# Mutations in a nanobody modelled against an NAD-dependent epimerase/dehydratase family protein

Target, an NAD-dependent epimerase/dehydratase family protein from Campylobacterales: MKYNNINFNKKTILITGGAGFIGSNLAFYFQKNFPESKVVVLDCFRSGETFSNGNLKSFGHFKNLLGFNGIIISGDINDKKLLKSLENNYKFDYIFHQAAISDTTAIEQDIMIKTNVNAYEDLLKIAIKHRANMIYASSAATYGDSDRFEVGFEKPNNVYGFSKVMMDNITYEYLKKDLPISIVGLKYFNVYGPKEFFKNKTASMVVQFGHQILKGLTPKLFEGSDKILRDFIYIEDIIQANIKACKPKKSGVYNVGTG

Starting nanobody, numbered sequentially rather than by an antibody scheme: QVQLQESGGGLVQAGGSLRLSCAASGSSVSTAFVTWYRQAPGKQREWVATMTPQGVPFYASSVEGRFTLSRDNAKNTVYLQMNSLKPEDTAVYYCQLFRGLSTYWGQGTQVTVSS

Structure prediction before any mutation:
């Protein structure tokens, strides 16, 4: 199913975090619907390395790309030589930036800011040079302690959520300029669908997040338990949002999902 | 109209202390992200520290343990206490206020740390 009128055939598309949950579903969307598109996946892949809390630093997995026939690059978005090589060897038309440290319990501030914030700005400069529209993953974690799940009312309570606020801040700073590209940030809520098993077990994630949603999502828009269940977004809706964001009415940061 | 005025910069010997102030008008510091950036000659602007609307500070690793954010809501001002200063801290320090979809900048204050 195609979600907009853009013909992505003959377009060059970068997907960072392309071996992750959302990134791999995007990669296969283009392969299925636009077989003449040039899709470049960048991911550092799961290595067994952990933060001090024992959680993995990367959830990218090669099994998420079984059957993908585009370009796969194993690398770290913090690698300046790699980014320069990408800039020189390709002319991107679209960049889907999904790579991030996504562990909301990780406390290593240096690597969190370097990976989620500094690397984003480096990629944004490449997007501008190539005239590639940027679509990046923000997060509902930006809302944190907020009782309002509305852009502009963020109260992050961990380094991850804060790093995503900084990405949003960078975005609005750049949007003060008359840019040759669009920039869209998508704040994802909890997402489920194909390939989620390799990221997290669905039942464990649903139970844990359900308790936090009830406490954090009791604003007027999320009253009742069946409204809380509707906040889990099917991955196809996330893909649709990313594709529609390639030709936005207005650059900016948006919530994804809810119904 | 939102305006930010930085102050408190100057020349100090290595190991010394300075306290920077970012006084805001036209917007409350208690409803915004207030961030200090710094820029040394020939270098890119570098994030230093951010005070969140709920009053939680975040610090770059290069300054954590030496710099402390505080906020005075009555004066609508965010402070950056800079202790154990090093020559590498020499830069123009800028205050940024980020609220909703809007960002605002002060004009900067020079900090120079001599050996």
């Amino acid at each position: 199913m195609k979600y907009n009128n853009i013909n992505f055939n003959k377009k060059t598309i970068l997907i960072t975090g392309g071996a992750g949950f959302i990134g791999s579903n995007l990669a296969f969307y283009f392969q299925k619907n636009f077989p003449e598109s040039k899709v470049v996946v960048l991911d550092c892949f799961r290595s067994g390395e952990t933060f001090s809390n024992g959680n993995l630093k990367s959830f990218g997995h090669f099994k998420n790309l079984l059957g993908f026939n585009g370009i796969i690059i194993s690398g770290d978005i913090n690698d300046k030589k790699l980014l320069k090589s990408l800039e020189n060897n390709y002319k991107f038309d679209y960049i889907f930036h999904q790579a991030a440290i996504s562990d909301t319990t990780a406390i290593e501030q240096d690597i969190m800011i370097k990976t989620n914030v500094n690397a984003y700005e480096d990629l944004l400069k490449i997007a501008i040079k190539h005239r590639a529209n940027m679509i990046y993953a923000s997060s509902a974690a930006t809302y944190g302690d907020s009782d309002r799940f509305e852009v502009g009312f963020e109260k992050p309570n961990n380094v991850y959520g804060f790093s995503k606020v900084m990405m949003d801040n960078i975005t609005y700073e750049y949007l003060k300029k008359d840019l040759p590209i669009s920039i869209v940030g998508l704040k994802y809520f909890n997402v489920y669908g194909p390939k989620e098993f390799f990221k997290n077990k669905t039942a464990s994630m649903v139970v844990q997040f359900g308790h936090q949603i009830l406490k954090g999502l009791t604003p007027k828009l999320f009253e009742g338990s069946d409204k809380i269940l509707r906040d889990f977004i099917y991955i196809e809706d996330i893909i649709q949002a990313n594709i529609k964001a390639c030709k936005p009415k207005k650059s900016g940061v948006y919530n994804v999902g809810t119904g | 109209q939102v305006q930010l005025q930085e102050s408190g910069g100057g020349l100090v010997q290595a190991g010394g202390s300075l306290r920077l102030s970012c006084a805001a008008s036209g917007s409350s510091v208690s409803t915004a992200f207030v961030t200090w950036y710094r820029q040394a000659p020939g270098k890119q602007r570098e994030w230093v520290a951010t005070m969140t609307p709920q009053g939680v500070p975040f610090y770059a690793s290069s300054v954590e343990g030496r710099f402390t954010l505080s906020r005075d809501n009555a004066k609508n001002t965010v402070y950056l206490q800079m202790n154990s200063l090093k020559p590498e801290d020499t830069a123009v320090y800028y205050c940024q206020l980020f609220r909703g979809l809007s960002t605002y900048w002060g004009q900067g204050t020079q900090v120079t740390v001599s050996s």

All structures and effects on binding described here were predicted by computer, not measured in a laboratory.

## Gln96Asn

Gln96Asn, in the binder's CDR3, underperformed in silico against the starting design, which remained the reference. Both amides hydrogen-bonded to the target's Asn169. With the shorter one in place, however, the binder's Thr103 lost hydrogen bonds to target residues Glu173 and Lys176 and gained one to Asn169. Removing one methylene may have unsettled this shared polar network.

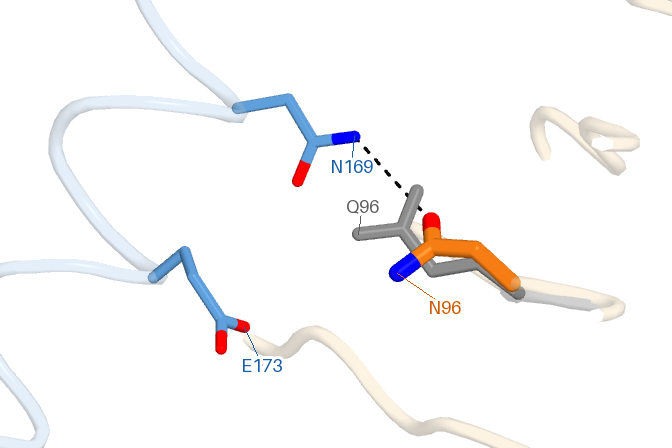
Gln96Asn, with the old side chain in gray, the new one in orange and the target's Asn169 and Glu173 in blue. Here and below, any dashes link polar atoms that lie close in one sampled model; some don't hold up in repeat predictions, and the text doesn't count them.

## Leu101Ile

The CDR3 mutation Leu101Ile was expected to give a stronger binder, and this variant became the reference. Isoleucine lay against the target's Tyr172, as leucine had, while the binder's Phe98 lost its contact with that tyrosine. Either isomer offers a nonpolar surface suited to an aromatic ring, and the contacts alone did not explain the gain.

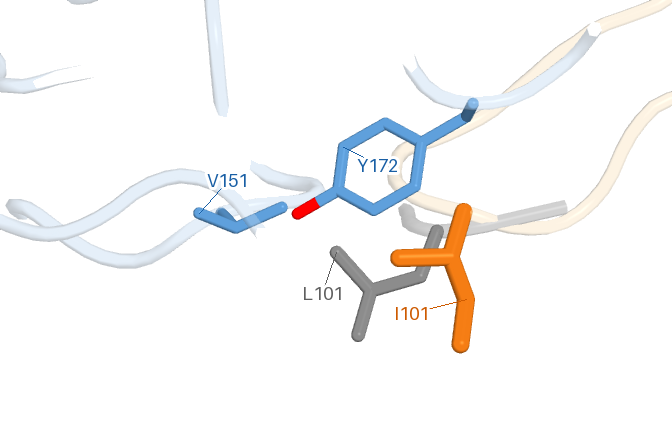
Leu101Ile beside the target's Val151 and Tyr172.

## Thr103Tyr

Thr103Tyr, also in CDR3, underperformed by a wide margin in silico and was discarded. In the reference, threonine hydrogen-bonded to the target's Asn169 and Glu173, packed against Glu173 and bonded through its backbone to Lys176. The variant could not be placed on the target with confidence. Tyrosine retains a hydroxyl but holds it at the far end of a ring, probably too bulky an arrangement for this close approach to a helix.

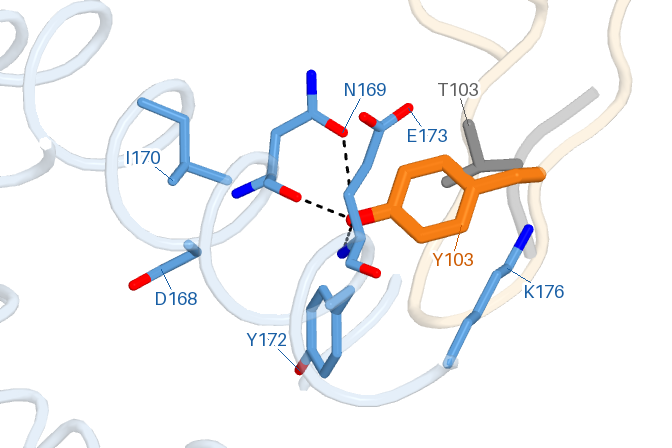
Thr103Tyr with target residues including Asn169, Tyr172, Glu173 and Lys176.

## Gly100Thr

With Gly100Thr in CDR3, the nanobody was expected to be a weaker binder, so glycine stayed. Glycine had only grazed the target's Val151, Gly152 and Tyr172. Threonine packed against Val151, Glu154, Asp168 and Tyr172 and hydrogen-bonded to Glu154, while its backbone and that of the binder's Arg99 bonded to Asn169.

Elsewhere, the binder's Phe33, Trp47 and Ser61 lost packing against the target's Glu154, Met166 and Asp110, respectively. The local gains seem to have come at the expense of the wider fit.

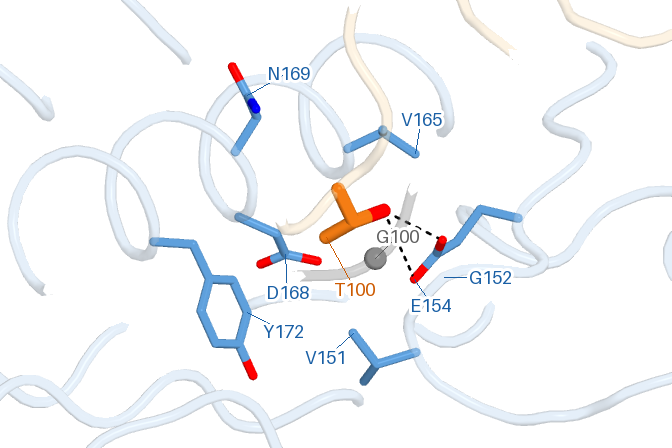
Gly100Thr amid target residues including Val151, Glu154, Asp168, Asn169 and Tyr172.

## Gly100Arg

Gly100Arg performed about as well as the reference in silico and was not adopted. Where glycine had made glancing contact, arginine rested on the target's Gly152 and Phe153, and the binder's Phe98 again reached Tyr172. Size alone thus seemed an unlikely cause of threonine's setback. A long, flexible side chain can perhaps turn aside in a way that a branched one cannot.

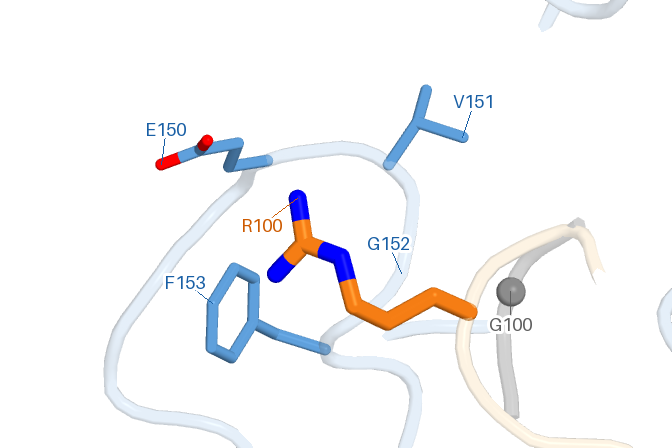
Gly100Arg next to the target's Glu150, Val151, Gly152 and Phe153.

## Ile101Thr

Ile101Thr underperformed in silico, leaving isoleucine in place. Threonine still met the target's Tyr172, and the binder's Phe98 regained contact with it. Since threonine and isoleucine both branch at the beta carbon, branching alone was evidently insufficient. The smaller, more polar residue probably covered the ring less well.

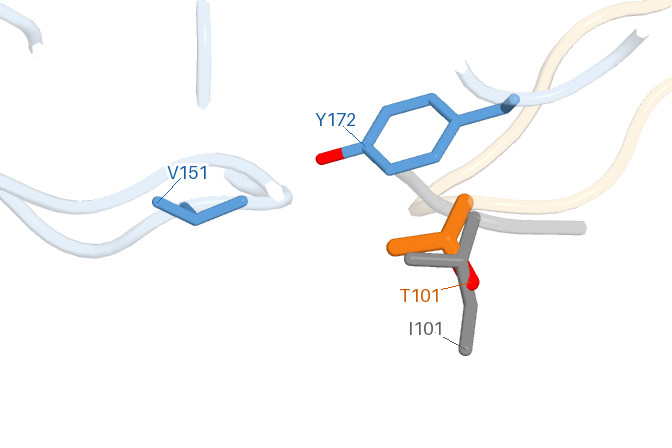
Ile101Thr near the target's Val151 and Tyr172.

## Phe33Tyr

The CDR1 variant Phe33Tyr was expected to be a much weaker binder and was set aside. Phenylalanine had nestled against the target's Glu154, Pro156 and Val165, whereas tyrosine yielded no reliable model of the complex. The two differ only by a hydroxyl, which may have lacked either room or a hydrogen-bonding partner among these largely nonpolar contacts.

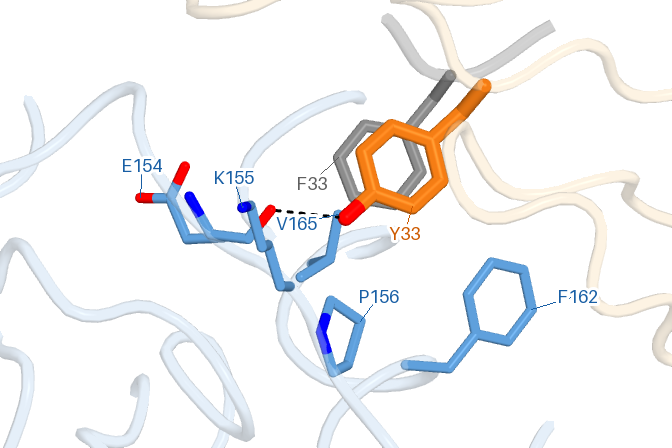
Phe33Tyr with target residues including Glu154, Pro156 and Val165.

## Gln54Trp

In CDR2, Gln54Trp underperformed severely in silico, and glutamine was retained. Glutamine had hydrogen-bonded to the backbone of the target's Lys155 and Pro156 while lying against Lys155. With tryptophan, the binding mode was uncertain. A slender amide is well suited to the exposed backbone of a loop, and a large, rigid indole presumably could not reproduce those bonds.

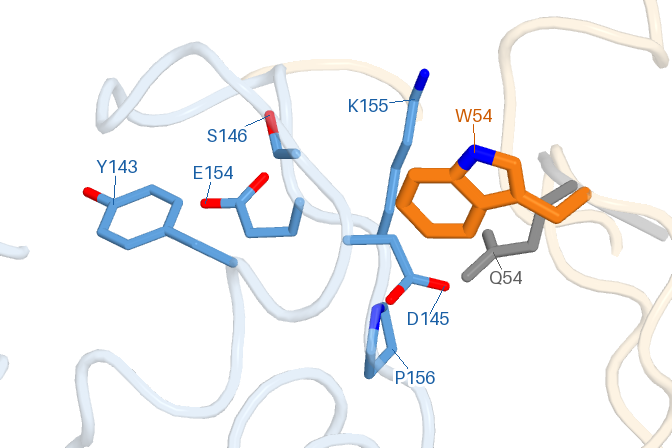
Gln54Trp, superimposed on the reference's pose, with target residues including Lys155 and Pro156.

## Phe58Leu

Phe58Leu, another CDR2 mutation, was expected to make a far weaker binder and was not kept. The phenyl ring had packed against the target's Asn158, Val159 and Phe162, and without it no dependable pose emerged. Leucine is also hydrophobic, so the result suggested a need for the ring's size or flat shape, perhaps to pair with Phe162.

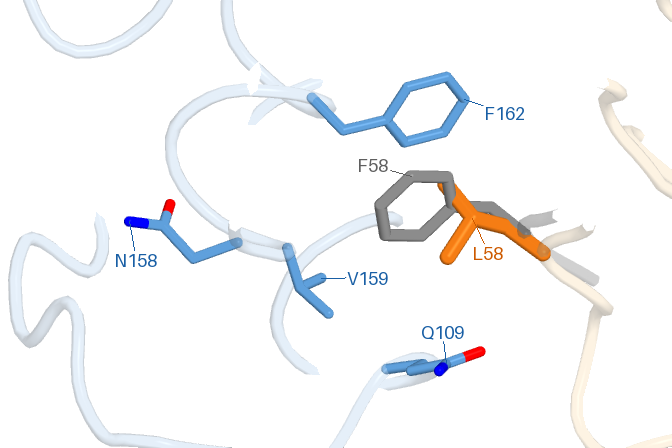
Phe58Leu by the target's Gln109, Asn158, Val159 and Phe162.

## Phe98Thr

The CDR3 variant Phe98Thr underperformed heavily in silico, so the reference stood. Phenylalanine had rested on Val165 and Asn169 of a target helix, but the threonine variant found no convincing placement. A short, polar side chain probably left too much of that surface uncovered.

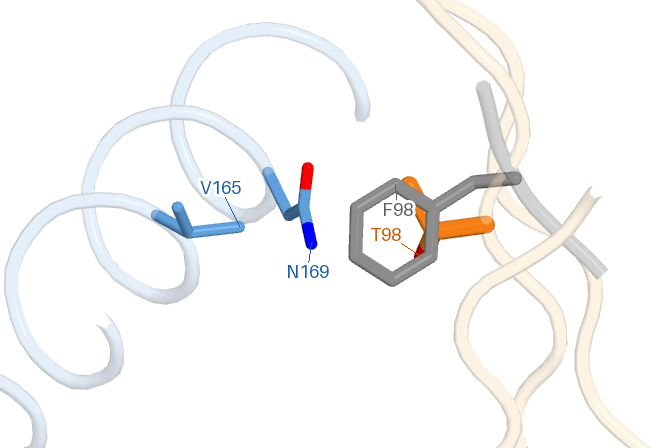
Phe98Thr opposite the target's Val165 and Asn169.

## Thr103Ser

Thr103Ser outperformed the reference in silico and replaced it, carrying Ile101 forward. Serine kept the hydrogen bond to the target's Glu173 and the backbone bond to Lys176, but gave up threonine's bond to Asn169 and its packing on Glu173. Meanwhile the binder's Gln96 gained a hydrogen bond to Glu173. Dropping a methyl group may have let these polar side chains settle more favorably around the carboxylate.

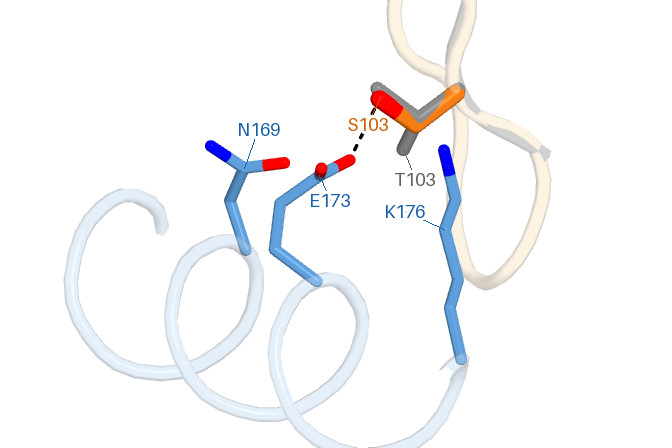
Thr103Ser with the target's Asn169, Glu173 and Lys176.

## Ser103Asn

Ser103Asn was expected to be a weaker binder than the new reference, which kept its serine. Asparagine preserved the bonds to the target's Glu173 and Lys176, added one to Asn169 and packed on Glu173, much as threonine had. The binder's Gln96 lost its bond to Glu173. Together with the threonine and tyrosine results, this suggested that leaving room at position 103 mattered more than making extra contacts from it.

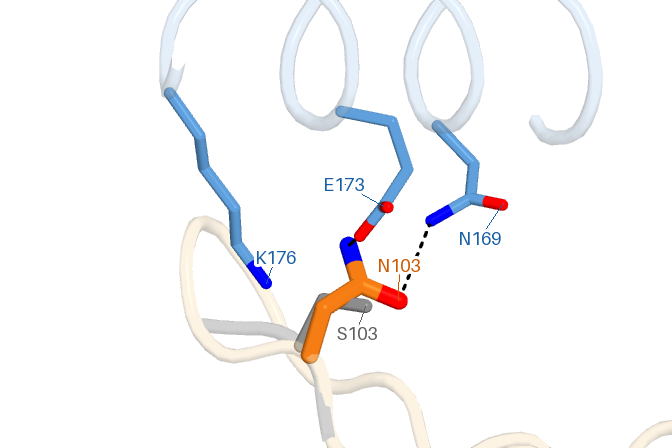
Ser103Asn facing the target's Asn169, Glu173 and Lys176.

## Phe58Pro

Phe58Pro underperformed markedly in silico and was rejected. Proline touched the target's Phe162 but, unlike phenylalanine, missed Asn158 and Val159. The nanobody shifted, and its Gln54 lost the hydrogen bonds to the backbone of target residues Lys155 and Pro156. Beyond removing the aromatic ring, proline may have constrained the CDR2 backbone unfavorably.

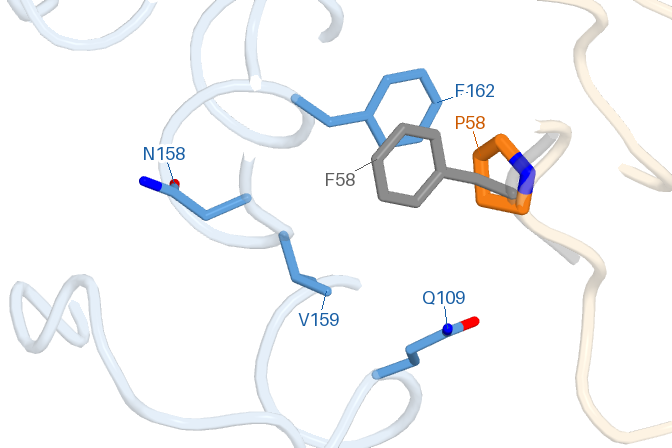
Phe58Pro alongside the target's Gln109, Asn158, Val159 and Phe162.

## Phe58Tyr

The Phe58Tyr variant was expected to be a substantially weaker binder, and the reference was unchanged. The pose moved, leaving tyrosine against the target's Gln109 instead of Asn158, Val159 and Phe162. Aromatic character was therefore not enough. As at binder position 33, the added hydroxyl appeared to fit poorly where a plain phenyl ring had sat.

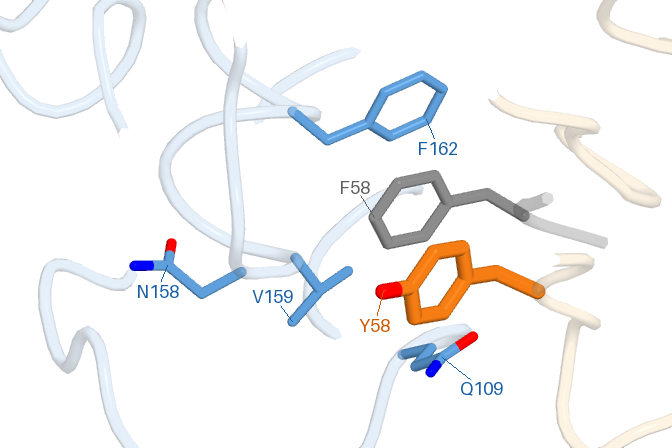
Phe58Tyr with the target's Gln109, Asn158, Val159 and Phe162.

## Phe58Ala

Phe58Ala greatly underperformed in silico and was not carried forward. No trustworthy pose was obtained, and a methyl group could hardly replace a ring spanning the target's Asn158, Val159 and Phe162. Considered with leucine, proline and tyrosine, it pointed to a site closely matched to phenylalanine in both shape and polarity.

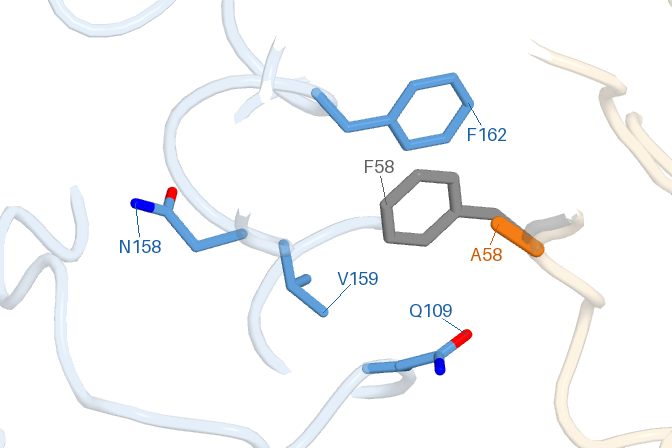
Phe58Ala, overlaid on the reference's pose, with the target's Gln109, Asn158, Val159 and Phe162.

## The resulting design and the target's preferences

The best design combined Leu101Ile and Thr103Ser. Its interface was modelled with confidence, and it was expected to be a much stronger binder than the starting nanobody.

Final sequence: QVQLQESGGGLVQAGGSLRLSCAASGSSVSTAFVTWYRQAPGKQREWVATMTPQGVPFYASSVEGRFTLSRDNAKNTVYLQMNSLKPEDTAVYYCQLFRGISSYWGQGTQVTVSS

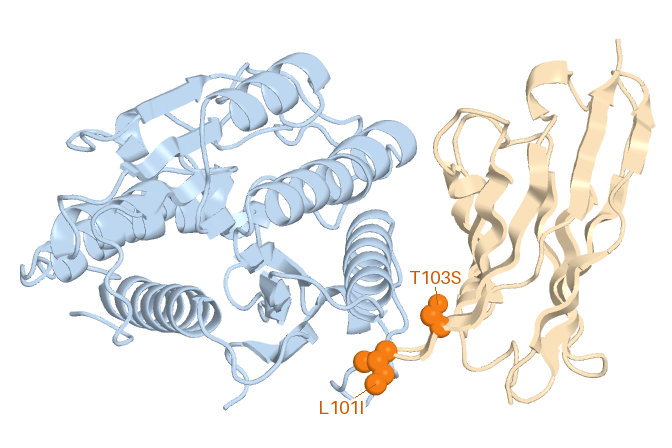
The final complex, with the target in pale blue, the binder in pale orange and the side chains that differ from the start as orange spheres.

The predictions favored three phenylalanines in the binder: Phe33 against the target's Glu154, Pro156 and Val165, Phe58 against Asn158, Val159 and Phe162, and Phe98 against Val165 and Asn169. Beside them, they favored a nonpolar isoleucine at binder position 101, on the target's Tyr172.

The preferred polar residues were Gln54, reaching the target backbone at Lys155 and Pro156, Gln96, bridging the target's Asn169 and Glu173, and a small serine at 103, bonding to Glu173 and Lys176. Position 100 accepted glycine or arginine.

Other binder residues contributed to the modelled interface but were never varied. Trp47 lay on the target's Ile113, Phe162 and Met166, and Thr50 on Phe162, while Ser61 hydrogen-bonded to Asp110, Arg99 to the Gly152 backbone and Trp105 to Glu173.

The predictions argued against adding a hydroxyl to the rings at 33 or 58, shrinking 58, 96 or 98, placing threonine at 100 or 101, and adding bulk at 54 or 103. Overall, they favored small adjustments that preserved the aromatic packing and the hydrogen bonds around it over mutations that simply added contacts.